# Side-chain replacements in a minibinder against a BMC domain-containing protein

The target was a BMC domain-containing protein from Mycobacteriales.

Target sequence: MSEALGMIEVRGIASAVDAADAAVKSANVDVVGWKNVGSGIHAVFLRGDVGAVKAATDAAANSVGMLGSDLLVGVHVIARPHEDTQRLLDGYLGTAPAGRGKSA

Starting binder sequence: SEVRILEESEDGSTIVFEAEFGPDEYVPLFIDLKEGIVTLRDSNGNVKQIKNKSLARILARELSEEAAAQ

Predicted structure:
Amino acid sequence: MSEALGMIEVRGIASAVDAADAAVKSANVDVVGWKNVGSGIHAVFLRGDVGAVKAATDAAANSVGMLGSDLLVGVHVIARPHEDTQRLLDGYLGTAPAGRGKSA
Amino acid sequence: SEVRILEESEDGSTIVFEAEFGPDEYVPLFIDLKEGIVTLRDSNGNVKQIKNKSLARILARELSEEAAAQ
């Protein structure tokens, strides 16, 4: 409930794997989901403290930017997701009721 | 389609995907579920290996579902 949510939208599976790797190596975050959102765009979902999620998404964006200028589609950080958002995300990512810190 | 399964070990612990990297560009993606290793060889021949059990499990599940849905 108190964990931040990060999302990194990247063009191409290979670039999205690079983003996920950079994120988890740069900060104490977990990869909690991955989704194909269409048009060759893949979203990587992260959870952790807000500072960690911000650092991880920054590192991922930088790493992807070094691969190519058009590969990063978006970065989103929600510091305190609403309860409804967390429930929708858990259903979307296929995680229930376990696997998530205190909200597990 | 962006992904399909190329190979799978007999015990299911190793899966090789062919994954779309860009338009008309496909690369192999190797997932070792026992060791939690994701290995990617890009079109330039560079190899990246990521040891992360959560990522390996999530990718194997999502890419297998995507491959099956085609």

All structures and binding outcomes here were computed, and none was tested by experiment.

## The binder's strands and helix

The first variant put glutamine in place of Glu20 and aspartate in place of Phe21, both in the binder's second strand. According to the prediction, it held the target better, and it became the working design. Phe21 had rested against target Ala14, whereas the aspartate lay against target Ile13 and hydrogen-bonded to the backbone of both residues. Binder Leu29 also reached Ile13, while position 20 only grazed it, as before. A carboxylate suits exposed backbone amides at the start of a helix, which may explain the gain, although neither replacement was tested alone.

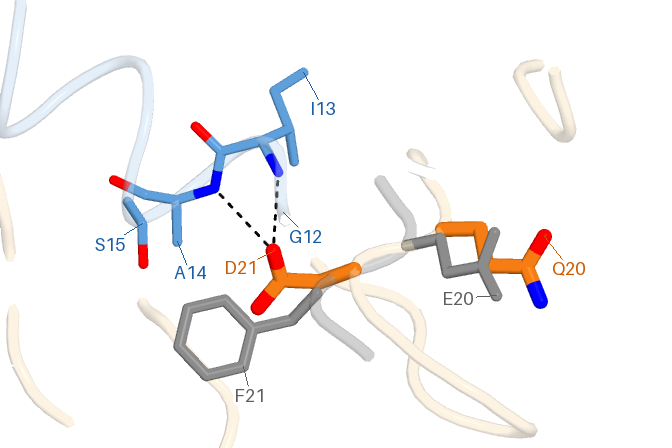
Aspartate in place of Phe21 and glutamine in place of Glu20 near target Gly12 to Ser15, with old side chains gray, new ones orange and target residues blue. In every panel, a dashed line is a polar contact in that particular model; the text follows the consensus of the predictions, so the two can differ.

Glycine in place of both Leu55 and Leu59, in the binder's helix, gave a far poorer predicted binder than the working design, and both leucines were kept. Leu55 had touched target Ala20, Val31 and Trp34, and Leu59 had also met Trp34. The variant could not be placed reliably on the target. Glycine removes nonpolar surface and destabilizes helices, and either effect could have contributed.

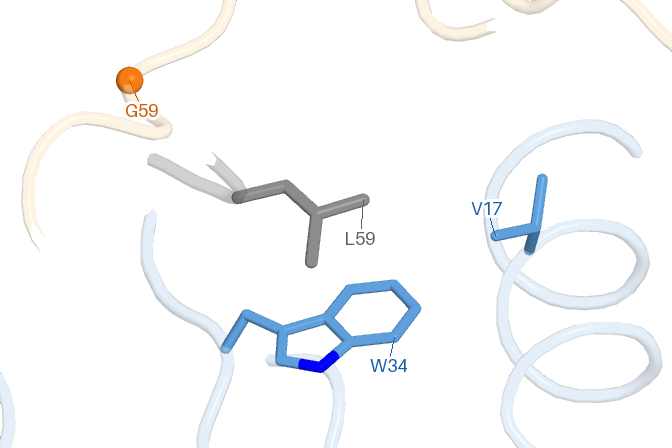
Glycine in place of Leu59 near target Val17 and Trp34, with the variant laid onto the earlier design's pose.

With phenylalanine in place of Leu29 in the third strand and tyrosine in place of Arg61 in the helix, predicted affinity went down, and the pair was dropped. Phe29 still touched target Ile13. Tyr61 lost the arginine's hydrogen bond to the backbone of target Gly94 and only brushed Gly94 and Ala96. The binder also shifted, bringing its Asp21 against target Gly12, so the loss could not be assigned to one ring.

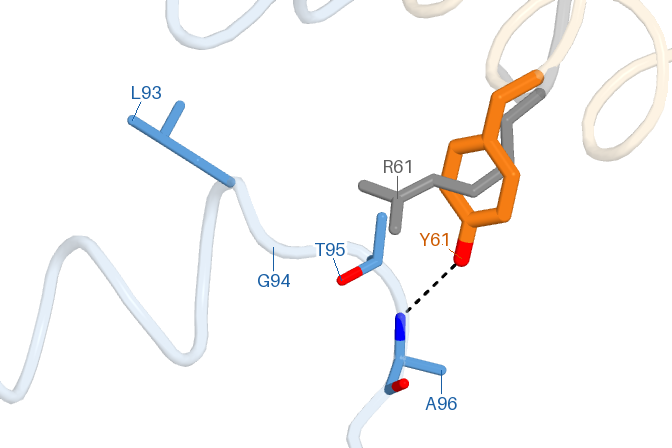
Tyrosine in place of Arg61, with target Leu93 to Ala96.

## The target helix around Val17

Valine in place of Ile50, in the binder's fifth strand, was predicted to improve the hold on the target and was carried forward. Both side chains lay against target Val17 and Asp21, so the contacts did not explain the gain. Valine is one carbon smaller and may simply have fitted the space better.

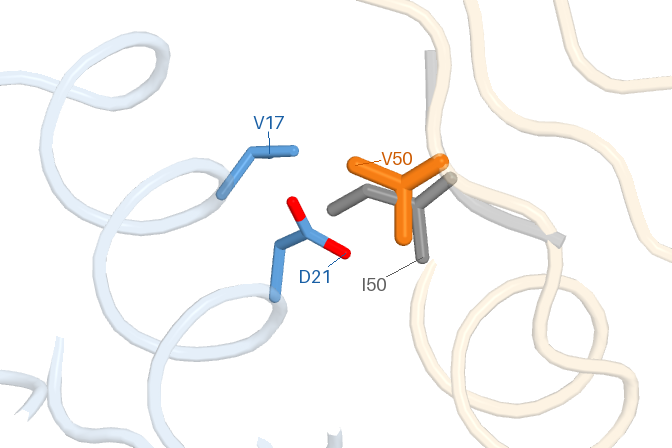
Valine in place of Ile50, with target Val17 and Asp21.

Relative to the working design, methionine in place of Gln20 and proline in place of Arg41 made a poorer binder in the model, and neither was retained. Position 20 still only skimmed target Ile13, and position 41 had no lasting contact in either form. Proline lacks a backbone amide hydrogen and may have disturbed the binder's fourth strand.

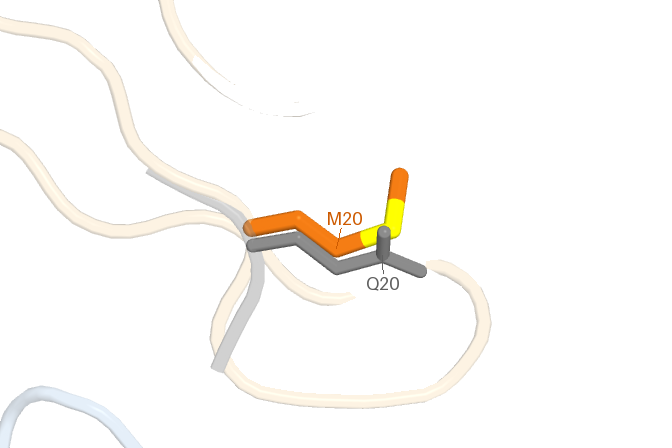
Methionine in place of Gln20, with no target residue close enough to be drawn.

Predicted affinity fell sharply with tyrosine in place of Leu40, in the fourth strand, and histidine in place of Val50, and the variant was discarded. Tyr40 kept the leucine's contacts with target Ala14 and Val17 and added a hydrogen bond to target Asp18. His50 stayed against target Val17 and Asp21 and hydrogen-bonded to the latter. The new bonds may have been outweighed by crowding or by the burial of polar groups.

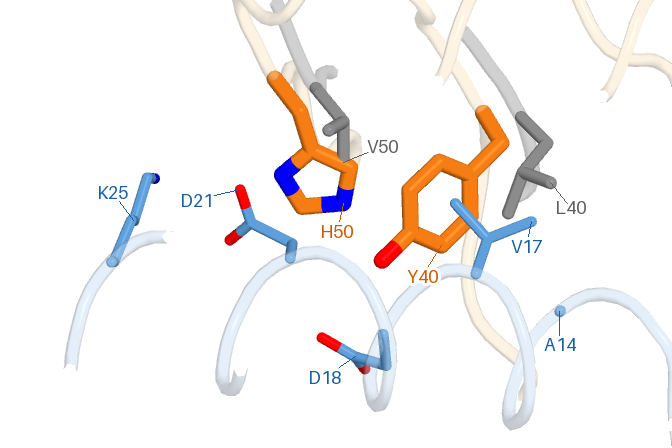
Tyrosine in place of Leu40 and histidine in place of Val50, with target Ala14, Val17, Asp18, Asp21 and Lys25.

The next variant paired tyrosine in place of Leu40 with aspartate in place of Glu2, in the first strand. By the prediction it held the target about as well as the working design, which stayed unchanged. Tyr40 again bonded to target Asp18, but the shorter Asp2 lost a hydrogen bond to target Asn36, and binder Val50 lost touch with target Val17. Since tyrosine was tolerated here, the previous loss probably came from His50 or from the two rings together.

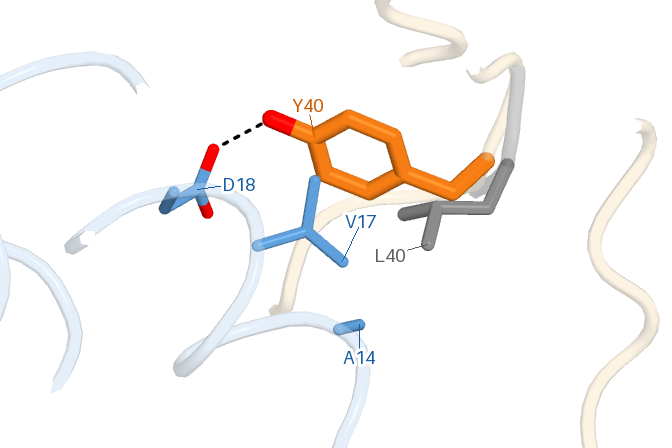
Tyrosine in place of Leu40, with target Ala14, Val17 and Asp18.

## Charged sites and the target strand around Trp34

Aspartate in place of Lys48, in the fifth strand, and glutamine in place of Glu62, in the helix, made a far poorer predicted binder and were not kept. Lys48 had formed salt bridges with target Asp18 and Asp21, and Glu62 with target Lys35. The variant had no dependable binding position. It probably suffered from facing two acids with a third while also removing the charge opposite Lys35, though the effects were not separated.

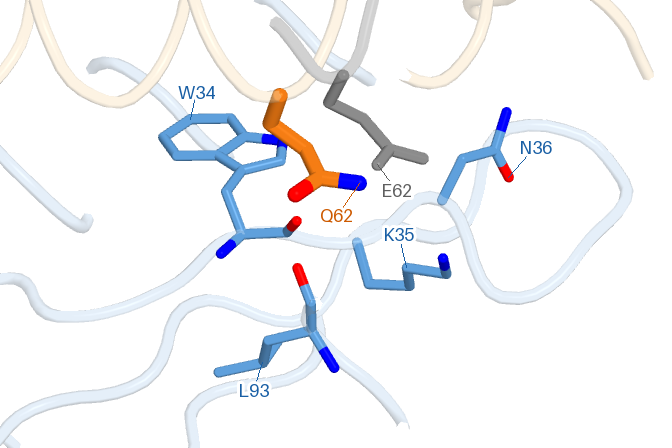
Glutamine in place of Glu62, with target Trp34, Lys35, Asn36 and Leu93.

Computed affinity rose with isoleucine in place of Leu55 and valine in place of Ile58, and both helix replacements entered the working design. Ile55 kept target Ala20 and exchanged Trp34 for Val24 and Val31. Val58 gave up target Val31 but still covered Val32, Gly33 and Trp34. Binder Ser54 gained a hydrogen bond to target Asp30 and a contact with Val31, and binder Glu62 bonded to the backbone of target Asn36, while binder Ala19 lost target Ile13. Together, the reshaped side chains seemed to seat the helix better along the target strand.

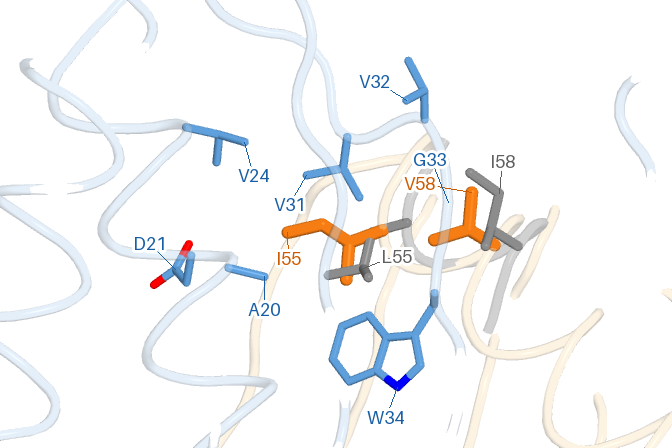
Isoleucine in place of Leu55 and valine in place of Ile58, with target Ala20, Asp21, Val24 and Val31 to Trp34.

According to the prediction, isoleucine in place of Leu59 and threonine in place of Arg61 weakened the hold on the target, so the pair was set aside. Ile59 still met target Trp34, and Thr61 lost only the arginine's faint contacts with target Leu93 to Thr95. These small changes explained little. Both new residues branch next to the backbone, which may have suited this stretch of helix less well.

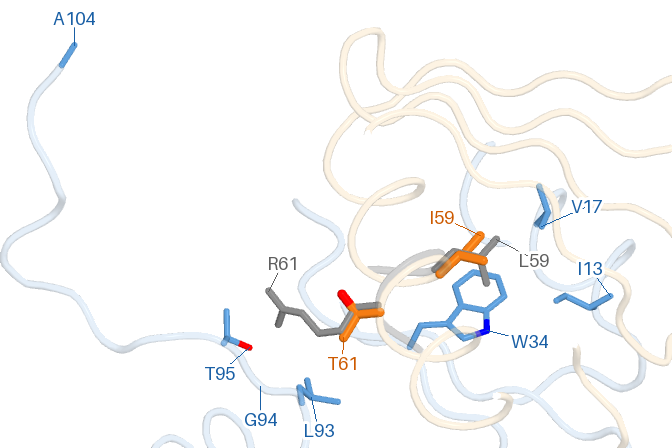
Isoleucine in place of Leu59 and threonine in place of Arg61, with target Ile13, Val17, Trp34, Leu93 to Thr95 and Ala104.

Proline in place of Glu62 made a far poorer predicted binder than the working design, and the glutamate stayed. Proline still touched target Trp34 but lost the salt bridge to Lys35 and the hydrogen bond to the Asn36 backbone. Binder Ser54 and Leu29 also lost their contacts, while Val38 and Val58 reached target Val17 and Val31, respectively. This single replacement caused the loss, probably through both the missing charge and distortion of the helix.

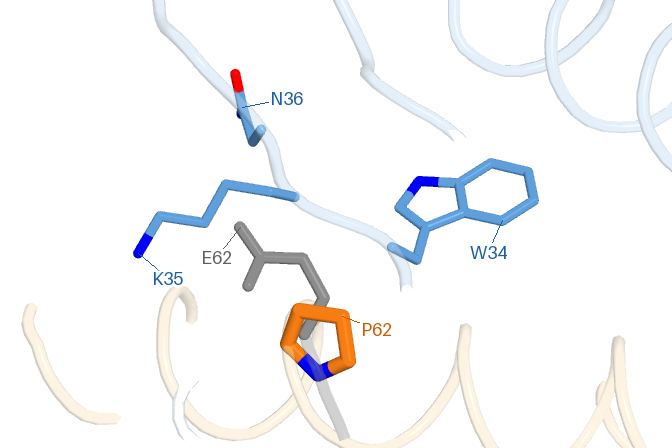
Proline in place of Glu62, with target Trp34, Lys35 and Asn36.

## Positions in and around the binder's sheet

Predicted affinity went up with tyrosine in place of Phe30, in the third strand, and arginine in place of Lys51, in the fifth, and both were adopted. Neither position made steady contact with the target before or after, so the contacts offered no explanation.

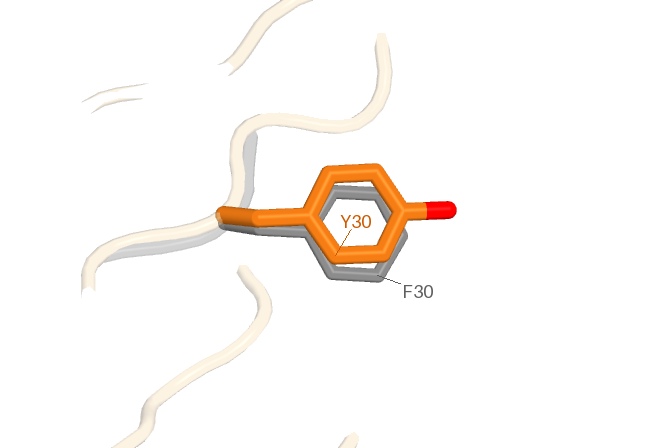
Tyrosine in place of Phe30, with no target residue close enough to be drawn.

Isoleucine in place of Val50, a return to the starting residue, was predicted to hold the target less well, and valine was retained. Position 50 again touched target Val17 and Asp21. Binder Gln20 gained contacts with target Asn36, Ser39 and Gly40, but binder Ser54 lost target Asp30 and Val31, and binder Arg61 lost target Gly94. The extra carbon may have tilted the binder. Valine had now been favored over isoleucine in two backgrounds.

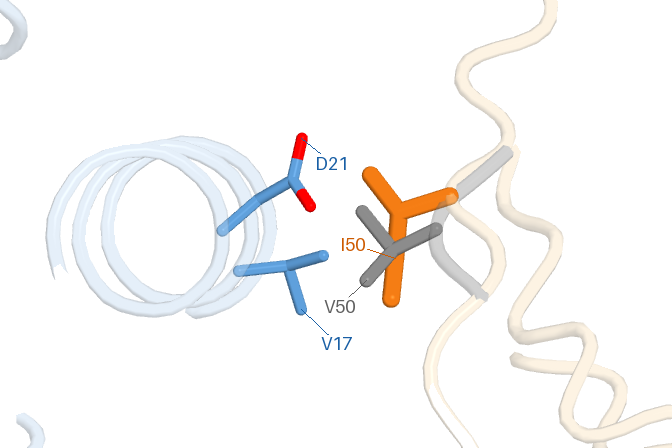
Isoleucine in place of Val50, with target Val17 and Asp21.

Valine in place of Ser1, glutamate in place of Leu40 and asparagine in place of Glu62 together made a far poorer binder in the model, and none was kept. Position 1 stayed clear of the target. Glu40 set a charge against the nonpolar target Ala14 and Val17. Asn62 bonded to the backbone of target Trp34 but lost Lys35 and Asn36, and binder Ser54 lost target Val31. Either the misplaced charge or the missing salt bridge could have been responsible.

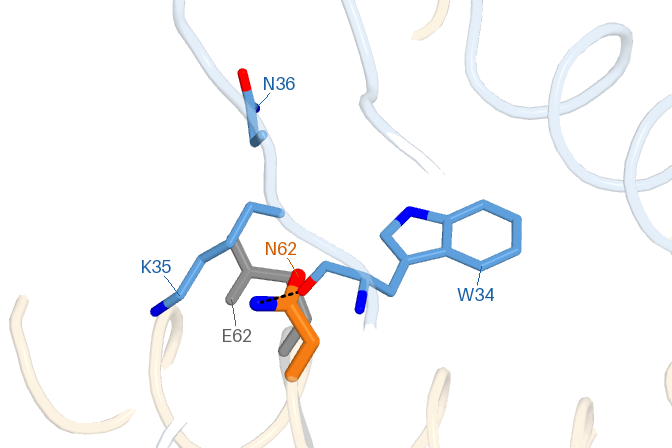
Asparagine in place of Glu62, with target Trp34, Lys35 and Asn36.

## The edges of the interface

With glutamate in place of Gln20, arginine in place of Pro28 in the third strand, and glutamate in place of Arg61, predicted affinity increased, and all three were carried forward. Glu20, the starting residue, only grazed target Ile13, Arg28 made no steady contact, and Glu61 gave up the hydrogen bond to target Gly94. Binder Val27 and Leu40 reached target Ile13 as Leu29 left it, and Leu40 lost target Val17. Binder Asp21 gained target Gly12 but lost its bond to Ala14. Removing a strand proline may have helped, but no replacement was isolated. The Arg61 contact was evidently dispensable.

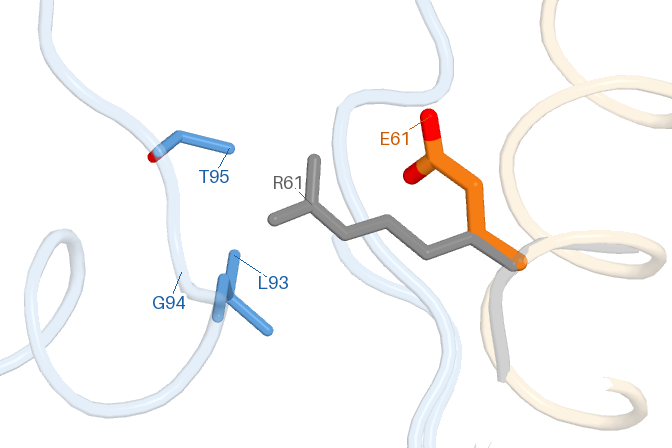
Glutamate in place of Arg61, with target Leu93, Gly94 and Thr95.

Alanine in place of the binder's Asp21 and isoleucine in place of Leu59 worsened the predicted hold on the target and were dropped. Alanine lost the contacts with target Gly12 and Ile13, including the backbone hydrogen bond, while Ile59 still met target Trp34. Binder Leu29 and Leu63 reached target Ile13 and Leu40 regained Val17, but Ser54 lost its bond to target Asp30. The missing aspartate was a plausible cause, although Ile59 had now appeared in two poorer variants.

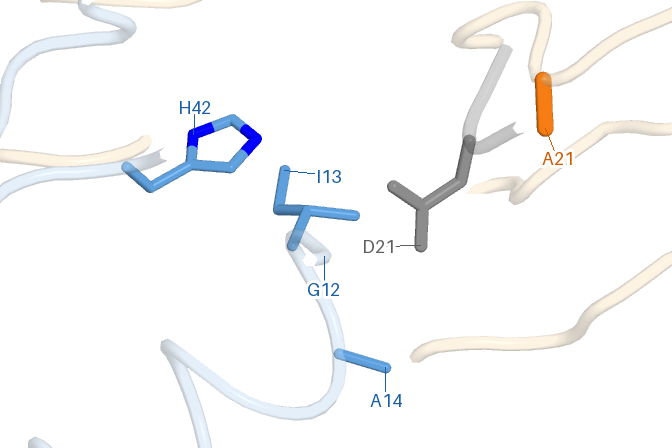
Alanine in place of binder Asp21, with target Gly12, Ile13, Ala14 and His42.

Arginine in place of Glu8, in the first strand, and glycine in place of Asp24, in a loop, gave a predicted binder about equivalent to the working design, which was retained. Neither position engaged the target in either form, and the lost contact between binder Val27 and target Ile13 had little apparent cost.

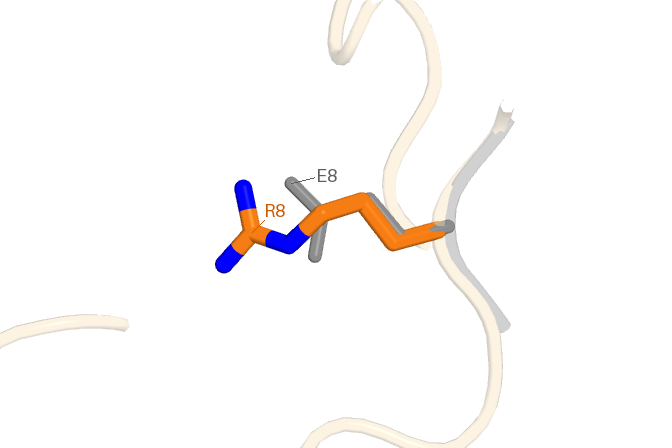
Arginine in place of Glu8, with no target residue close enough to be drawn.

## The interface as a whole

The best design was the variant that introduced Glu20, Arg28 and Glu61, and it also carried Asp21, Tyr30, Val50, Arg51, Ile55 and Val58. It was predicted to bind far better than the starting design, with a confidently modelled interface.

Final binder sequence: SEVRILEESEDGSTIVFEAEDGPDEYVRLYIDLKEGIVTLRDSNGNVKQVRNKSIARVLAEELSEEAAAQ

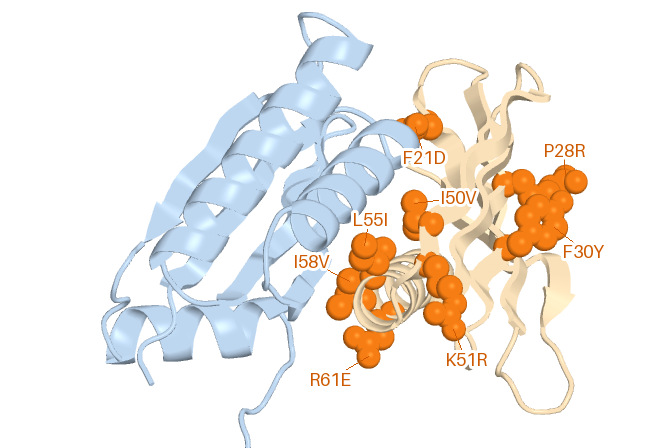
The final complex, with the target pale blue, the binder pale orange and side chains that differ from the start as orange spheres.

The predictions favored compact nonpolar side chains at the center of the binder's interface. These were Leu40 against target Ile13 and Ala14, Val50 against target Val17 and Asp21, and Ile55, Val58 and Leu59 over target Ala20, Val24, Val31, Gly33 and Trp34. The best-supported single preference was valine over isoleucine at position 50.

Around this core, the predictions favored complementary polar groups: binder Asp21 at the backbone of target Ile13, Lys48 opposite target Asp18, and Ser54 at target Asp30. Binder Glu62, Glu65 and Glu66 faced target Lys35 and Asn36, and every variant that replaced Glu62 fared far worse.

The predictions disfavored variants with glycine or proline in the contacting helix, an acid at binder position 40 or 48, or histidine at position 50, although most of these came with other replacements. Added hydrogen bonds did not guarantee a predicted gain, and a contact with target Gly94 was not required.